Engineer: The target is an RDAC family protein from Ruminococcus: MKALSIQEYIDLRDESREHFGVTLHLHDHCTSQYLSSDGQPFDDRYSAYLLDYFDSKKLSATISNDRTGVLILPKGL

The starting binder is a nanobody, numbered sequentially along its chain: EVQLVESGGGLVQAGGSLRLSCAASGFTGTIPMMTWYRQAPGKEREWVAAIGRRGRTVYADSVKGRFTISRDNSKNTVYLQMNSLKPEDTAVYYCNVLGPRSGSKPKDYWGQGTQVTVSS

Predicted structure:
């Protein structure tokens, strides 16, 4: 099952905090992962960065309608 | 020290083209996201285009299809190719990079801006 590894999450979390001021929290389930902010909606730049990141990892990423989280699935499911 | 230096602005007739450059120095590693903003007189600064380290681009609707953003990661330089320019594109264009955190918030870095003037 392809998913974001703990090290990959740590790297993404640190980069998000350092460069965008976004604190991400990982919610890891058997078939999916969800990353959420502390309630502040993702702005356009961070949204583009986040999607760019998941393209590089070959994972499907969908930003929630309220833009406070992203659902992550393996590509091809 | 962190520096952003824009260049390439100027005066051009409607329908013409310009290419802007922004060289970023003083950063360690590849910058995750580089963004162009613009501000016309009497208006709020607006984002124009952004590009991620892997090449994903996003454009404001008003420039989509006419402007192309690109980057050279080895130089930490971002470019904006502006084609089919219109008088409403007249503005000071700013390069923006979100840098290392300062306290609990990241610190934005801005270039000095480069003037683009499109005559009708």
């Amino acid at each position: 099952m392809k998913a974001l590894s703990i090290q990959e999450y740590i790297d993404l979390r640190d980069e998000s905090r350092e460069h965008f001021g976004v604190t991400l929290h990982l919610h890891d389930h058997c078939t999916s992962q969800y990353l959420s902010s502390d309630g502040q909606p993702f702005d356009d730049r961070y949204s583009a960065y986040l999607l760019d990141y998941f393209d590089s990892k070959k994972l499907s990423a969908t930003i929630s309608n309220d833009r406070t989280g992203v659902l992550i699935l393996p590509k091809g499911l | 020290e962190v520096q952003l230096v824009e260049s390439g602005g100027g005066l051009v007739q409607a329908g013409g083209s310009l290419r802007l450059s922004c060289a970023a120095s003083g950063f360690t590693g590849t910058i995750p996201m580089m963004t162009w903003y613009r501000q016309a007189p009497g208006k709020e600064r607006e984002w124009v285009a952004a590009i991620g380290r892997r090449g994903r681009t996003v454009y404001a609707d008003s420039v989509k299809g006419r402007f192309t953003i690109s980057r050279d990661n080895s130089k930490n330089t971002v470019y904006l190719q502006m084609n089919s320019l219109k008088p409403e594109d007249t503005a000071v264009y700013y390069c923006n990079v979100l840098g290392p955190r300062s306290g609990s918030k990241p610190k934005d870095y801005w270039g000095q801006g480069t003037q683009v003037t499109v005559s009708s």

What is the site like?

Analyst: It is helical. The target offers a largely nonpolar patch of His19, Phe20, Ala48 and Tyr49, bordered by Arg45 and the acidic Glu15, Asp44, Asp52 and Asp55. All structures and binding effects here are inferred by computation, not observed. Each mutant is compared with the parent sequence, meaning the best design so far.

Engineer: In the binder's CDR3, what is expected from Gly99 to Arg, Pro100 to Thr, Arg101 to Glu and Asp108 to Thr?

Analyst: Binding is likely impaired, and no reliable pose emerges. In the parent, Asp108 forms a salt bridge with target Arg45, while Arg101 lies against target Arg17 and Glu18. Removing that bridge and placing an acid near Glu18 could both hurt.

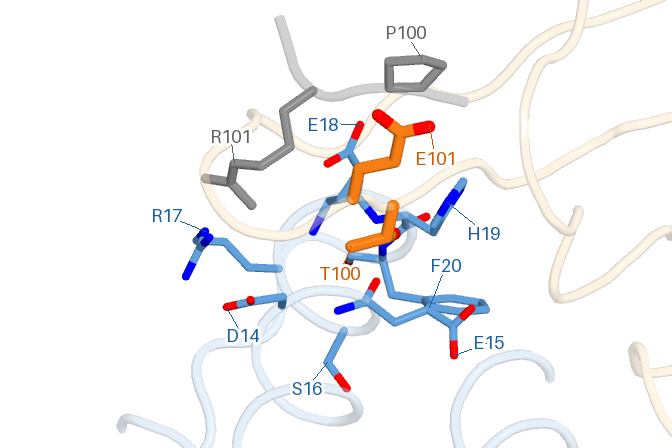
Arg101 to Glu and Pro100 to Thr, overlaid on the parent pose near target Arg17 and Glu18, with old side chains gray, new ones orange and target residues blue. Dashes in these pictures mark polar contacts in a single prediction; the discussion ignores those that don't recur across predictions.

Engineer: How would you categorise Thr35 to Val, Leu98 to Ala, Gly99 to Asp and Asp108 to Glu?

Analyst: As affinity-reducing in the prediction, with the placement uncertain. Alanine would cover less of target His19 and Phe20 than Leu98 does, and valine lacks the hydroxyl Thr35 offers near target Arg45. No single change can be blamed.

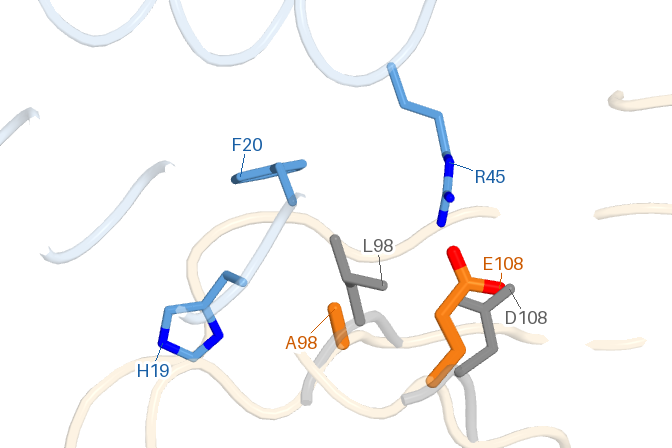
Asp108 to Glu and Leu98 to Ala, overlaid on the parent pose beside target His19, Phe20 and Arg45.

Engineer: Do Thr35 to Ser, Gly52 to Trp, Leu98 to Met and Asp108 to Glu gain affinity?

Analyst: No, predicted affinity falls and the docking is unresolved. Binder Gly52 only grazes target Asp52, but tryptophan may need more room than exists there. Glu108 keeps its charge, yet its extra length could misalign the bridge to target Arg45.

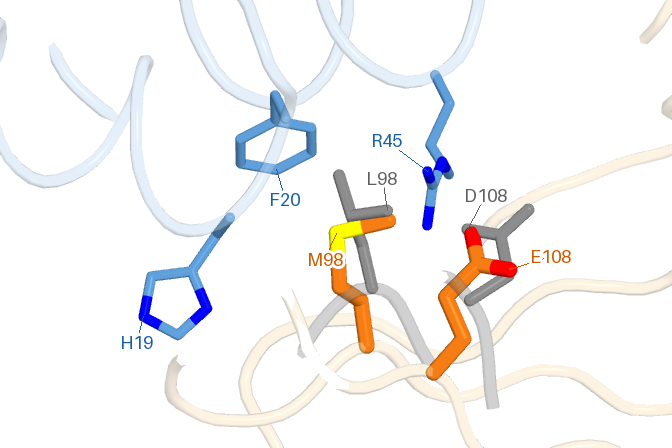
Leu98 to Met and Asp108 to Glu, with target His19, Phe20 and Arg45.

Engineer: Are Thr35 to Phe, Leu98 to Phe and Arg101 to Leu favourable or unfavourable?

Analyst: Unfavourable, as modelled, without a trustworthy pose. Thr35 and Leu98 already touch the target, at Arg45 and at His19 and Phe20 respectively, so two added rings might crowd the interface.

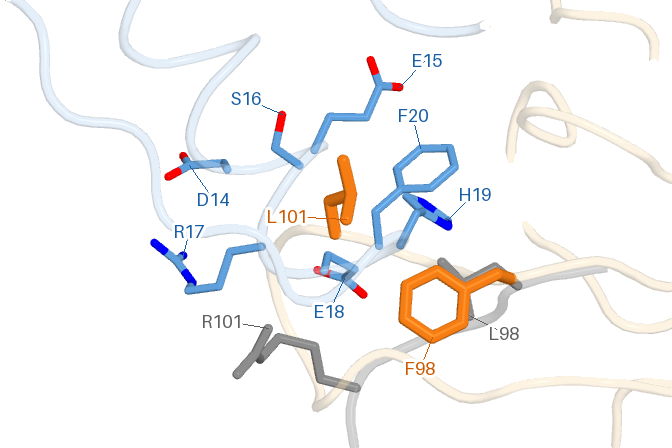
Leu98 to Phe and Arg101 to Leu, overlaid on the parent pose along target Arg17 to Phe20.

Engineer: Would Pro32 to Gly, in CDR1, improve our hit?

Analyst: No, it is predicted to be a lateral move. The proline's packing on target His19 and Phe20 disappears, but binder Leu98 reaches target Glu15, and binder Arg54 takes over from Arg56 in bridging to target Asp55. Those adjustments may compensate.

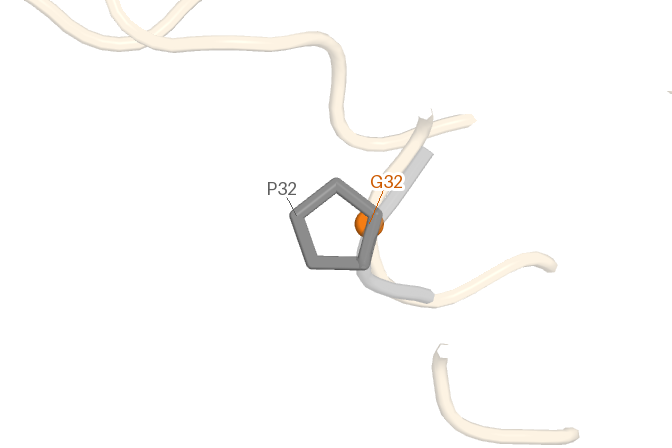
Pro32 to Gly, with the old binder overlaid on the new pose and no target residue near enough to draw.

Engineer: What do you expect from Gly52 to Leu, Arg53 to Lys, Leu98 to Gln and Arg101 to Gly?

Analyst: Binding is likely comparable, so the parent stays. Leu52 adds packing on target Ala48, Tyr49 and Asp52, and Lys53 preserves the salt bridge to target Glu15. Gln98 gains a backbone hydrogen bond with target His19 but leaves Phe20, while Gly101 has no stable contact. Gains and losses may cancel, and Arg101 appears dispensable here.

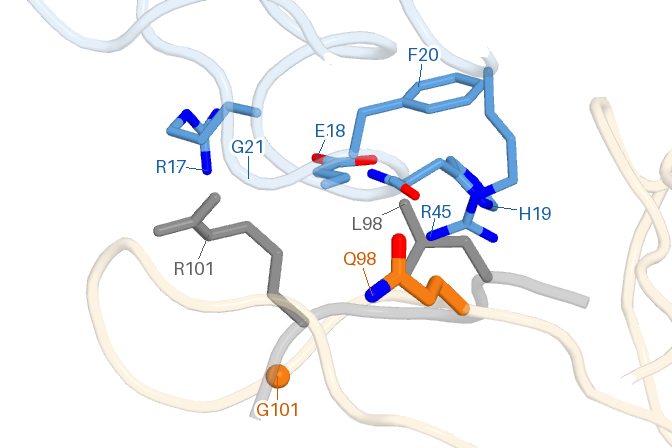
Leu98 to Gln and Arg101 to Gly, with target Arg17, Glu18, His19 and Phe20.

Engineer: Which category fits Thr35 to Asp, Asn96 to Phe and Arg101 to Tyr?

Analyst: Affinity-reducing, by computation, with no dependable pose. Asn96 hydrogen-bonds to target Arg45, which a phenylalanine side chain cannot do. Asp35 might pair with that arginine, but burying a charge is costly unless the geometry fits.

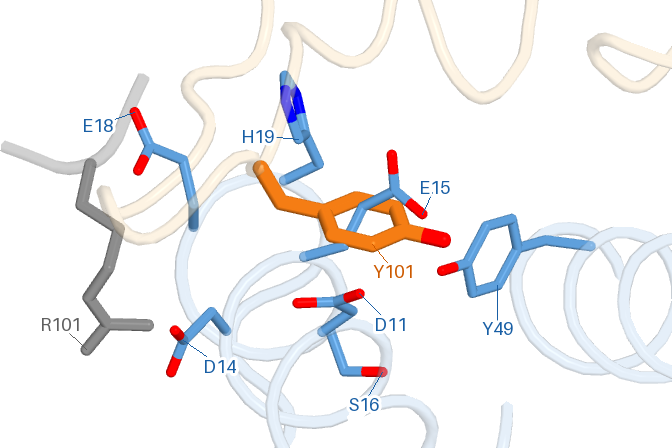
Arg101 to Tyr, overlaid on the parent pose near target Asp14, Glu15, Glu18 and His19.

Engineer: Is Met33 to Phe, in CDR1, a gain-of-affinity change?

Analyst: Yes, predicted affinity improves, and this mutant becomes the parent. Methionine touches target Phe20, Ala48 and Tyr49, whereas phenylalanine rests on Arg45, Ala48 and Tyr49. A rigid, flat ring plausibly fills this patch better. The neighbouring loops shift too: binder Pro106 reaches target Asp14, and binder Arg54 leaves target Ser56.

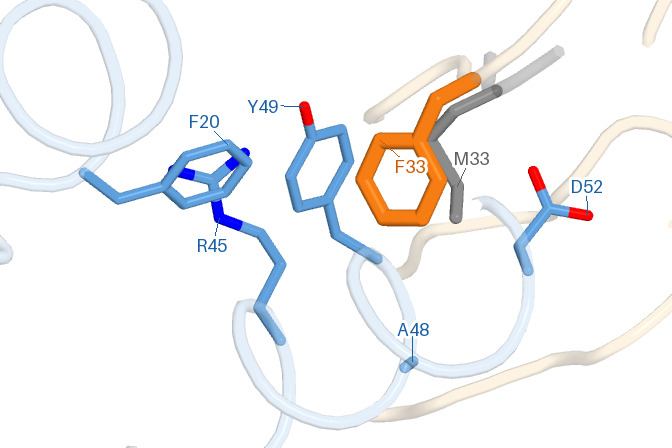
Met33 to Phe among target Phe20, Arg45, Ala48 and Tyr49, with the old binder overlaid on the new pose.

Engineer: Do Gly29 to Met, Phe33 to Ile, Arg53 to Ser and Pro106 to Leu favour binding?

Analyst: They are predicted to be strongly unfavourable, and the pose becomes uncertain. Branched isoleucine may not reproduce the ring's fit against target Arg45, Ala48 and Tyr49. Gly29 has no stable target contact, though replacing it could distort CDR1. The four effects are not separated here.

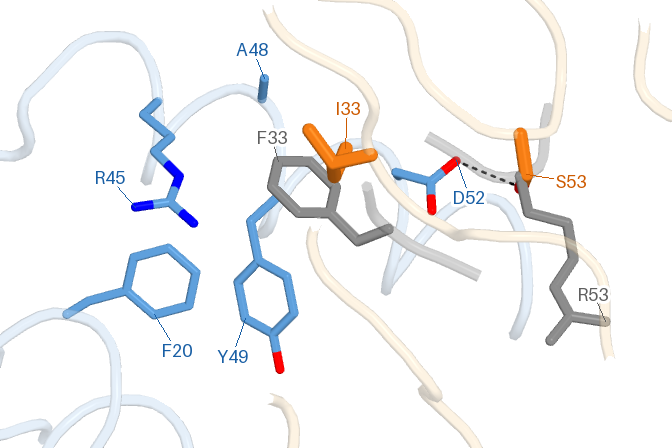
Phe33 to Ile and Arg53 to Ser, with target Phe20, Arg45, Ala48, Tyr49 and Asp52.

Engineer: Would swapping in Arg54 to Lys, in CDR2, improve the hit?

Analyst: No, it looks like a sideways step in the prediction, and the parent stays. Arginine rests on target Asp55, while lysine just brushes target Asp52 and Asp55. Both keep a positive charge by this acidic edge, which may be enough.

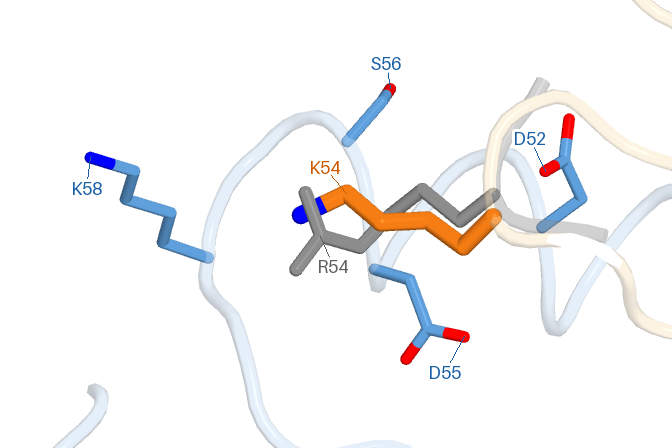
Arg54 to Lys, with target Asp52, Asp55 and Ser56.

Engineer: What is the expected outcome of Arg53 to Trp?

Analyst: Binding is likely impaired. In this parent, Arg53 makes a backbone hydrogen bond with target Asp52, and tryptophan retains it, so the contacts don't explain the drop. A bulky ring may simply suit these polar surroundings poorly.

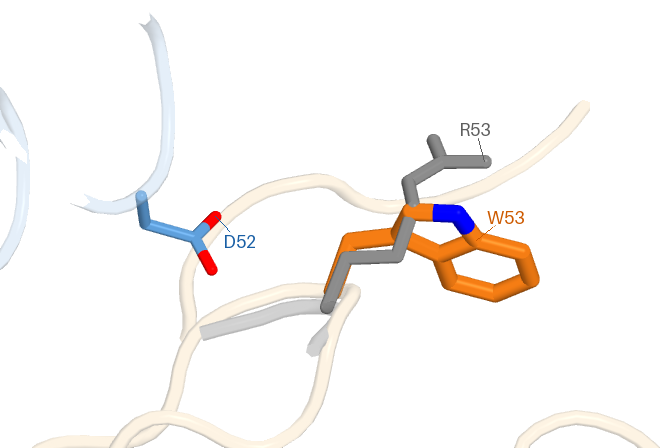
Arg53 to Trp beside target Asp52.

Engineer: How do you classify Arg53 to Ser, Arg54 to Lys, Thr57 to Tyr and Pro106 to Leu?

Analyst: As affinity-enhancing in the prediction, and all four enter the parent. Ser53 keeps the backbone bond and adds hydrogen bonds to target Asp52 and Ser56, as suits a small hydroxyl side chain. Lys54 also makes a backbone bond with Asp52, while Tyr57 has no lasting contact. Pro106 touched target Asp14 and Glu15; leucine lies on Glu15, His19 and Tyr49, with a backbone bond to His19.

Credit cannot be divided, although Lys54 alone looked neutral. Ser53 and Leu106 also appeared in the mutant carrying Met29 and Ile33, which casts suspicion on those latter two.

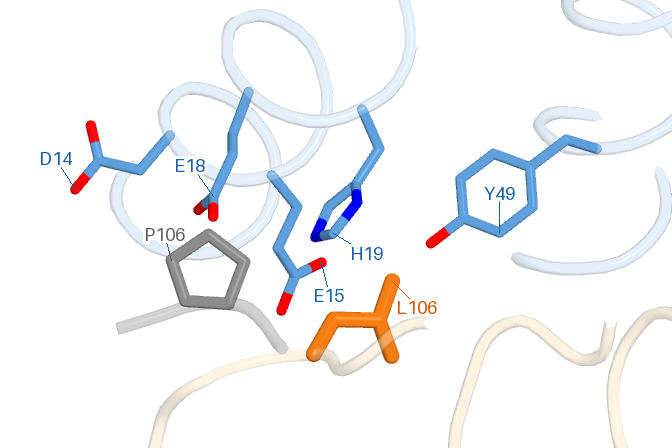
Pro106 to Leu, with target Asp14, Glu15, His19 and Tyr49.

Engineer: Do Ala50 to Thr, Leu98 to Met and Leu106 to Phe raise affinity?

Analyst: No, modelled affinity drops sharply, with no convincing pose. Both leucines lie against target His19 and Tyr49, so reshaping them together may spoil a close fit. Threonine also adds bulk where Ala50 skims target Arg45.

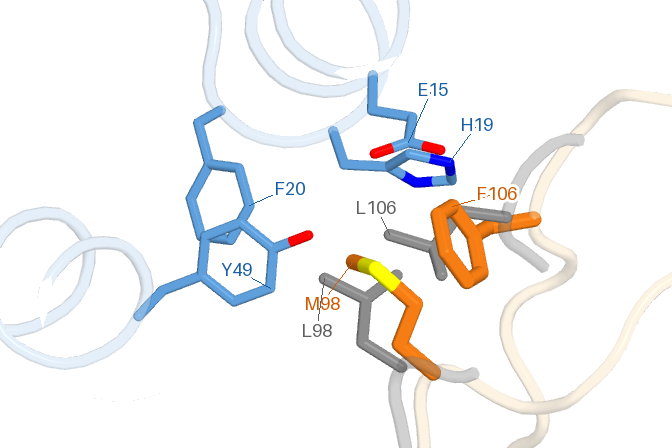
Leu106 to Phe and Leu98 to Met, overlaid on the parent pose by target Glu15, His19, Phe20 and Tyr49.

Engineer: Are Pro32 to Arg, Gly52 to Arg, Ser104 to Tyr and Leu106 to Thr favourable?

Analyst: They are computed to be highly unfavourable, leaving the docking unclear. Binder Pro32 and Gly52 both sit near target Asp52, so two arginines could crowd and repel each other despite the nearby acid. Threonine would also offer target His19 and Tyr49 less nonpolar surface than Leu106.

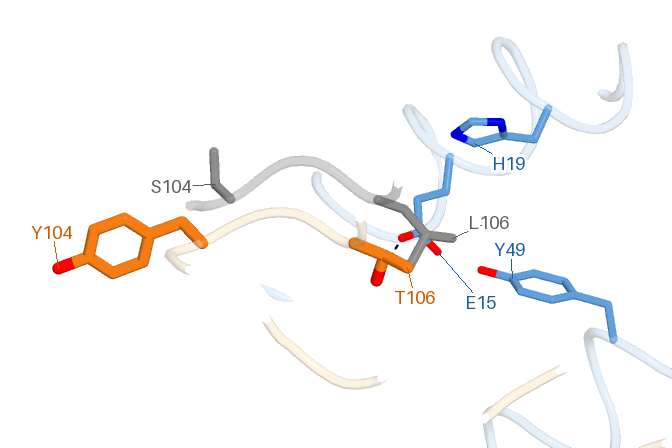
Leu106 to Thr and Ser104 to Tyr, with target Glu15, His19 and Tyr49.

Engineer: Would Thr35 to Gln, Val58 to Ala and Lys107 to Gln improve our hit?

Analyst: Yes, a large predicted improvement, and all three carry forward. Gln35 keeps threonine's hydrogen bond to target Arg45 but not its packing. Ala58 stays on target Asp44 and releases Ala48, and Gln107 lightly touches target His19, where lysine had no settled contact. Meanwhile binder Phe33 gains target Phe20, and Lys54 settles against target Asp52 and Asp55. The binder may seat better overall, but these modest shifts don't fully explain the size of the gain.

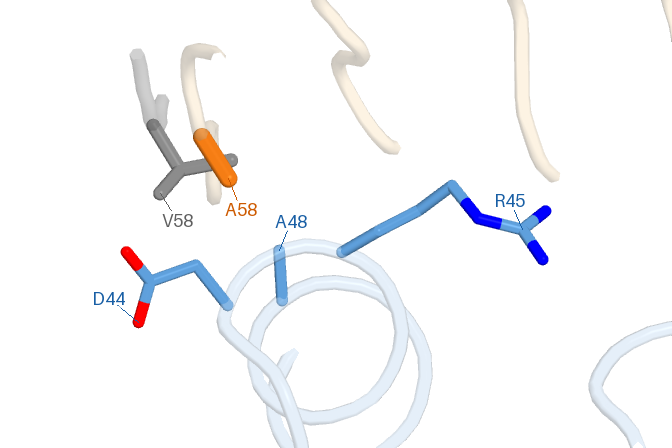
Val58 to Ala, with target Asp44, Arg45 and Ala48.

Engineer: What is expected from Gly52 to Asp, Tyr57 to Ser and Leu98 to Trp?

Analyst: Binding is likely much impaired, and no firm pose is found. The new aspartate would face the target's own Asp52, inviting repulsion, and tryptophan may be too large for Leu98's place on target His19 and Phe20. Tyr57 only grazes target Ala48.

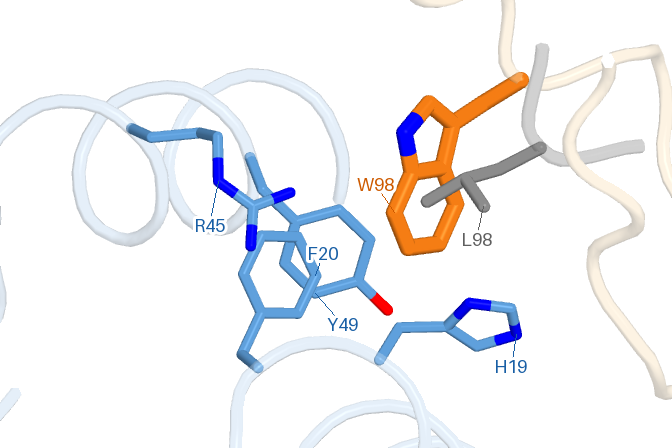
Leu98 to Trp, with target His19, Phe20, Arg45 and Tyr49.

Engineer: How would you categorise Ala58 to Lys?

Analyst: As strongly affinity-reducing in the prediction, with the pose unresolved. Alanine sits against target Asp44, so a positive charge might seem attractive. But alanine and valine both fit here, suggesting that lysine is too long or comes too close to target Arg45.

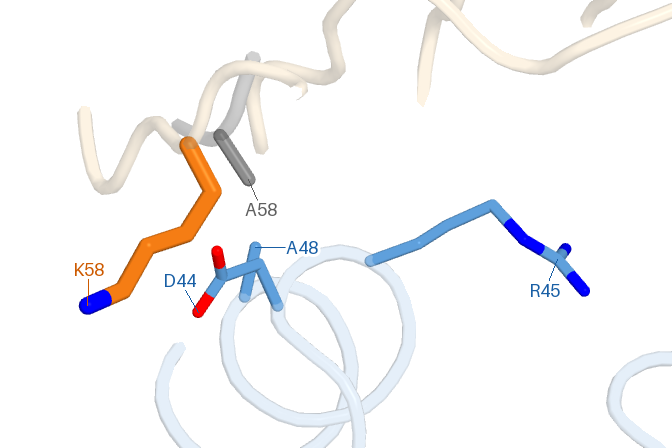
Ala58 to Lys, with target Asp44, Arg45 and Ala48.

Engineer: Which design comes out best?

Analyst: The one carrying Phe33, Gln35, Ser53, Lys54, Tyr57, Ala58, Leu106 and Gln107. It is predicted to bind far better than the start, with a confidently modelled interface.

Its sequence is: EVQLVESGGGLVQAGGSLRLSCAASGFTGTIPFMQWYRQAPGKEREWVAAIGSKGRYAYADSVKGRFTISRDNSKNTVYLQMNSLKPEDTAVYYCNVLGPRSGSKLQDYWGQGTQVTVSS

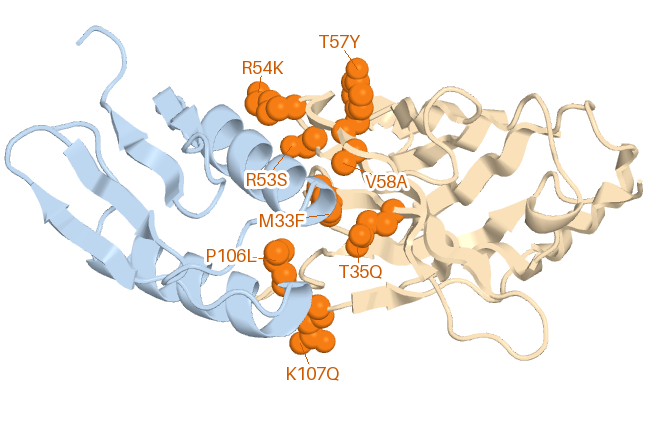
The whole final complex, with the target pale blue, the binder pale orange and side chains that differ from the start as orange spheres.

Engineer: What does this target want from a binder?

Analyst: The predictions favour an aromatic ring at binder position 33, covering target Phe20, Arg45, Ala48 and Tyr49; phenylalanine there is the one gain traced to a single change. Beside it, they favour medium-sized side chains, with Leu98 on target His19 and Phe20 and Leu106 on target Glu15 and Tyr49. Target Arg45 takes hydrogen bonds from binder Gln35 and Tyr37, with Trp47 resting against it.

Along the acidic edge, they favour backbone hydrogen bonds from binder positions 53 to 56 to target Asp52, a small polar Ser53, and a positive Arg56 pairing with target Asp55. Binder position 54 accepts lysine or arginine. Near target Asp44, binder position 58 is best kept small, with Lys64 supplying the salt bridge.

The clearest things to avoid are tryptophan at binder position 53 and lysine at 58. Aromatic rings at 35, 98 or 106, a charge at 52 and replacing Asp108 are also suspect, though each appears only alongside other changes.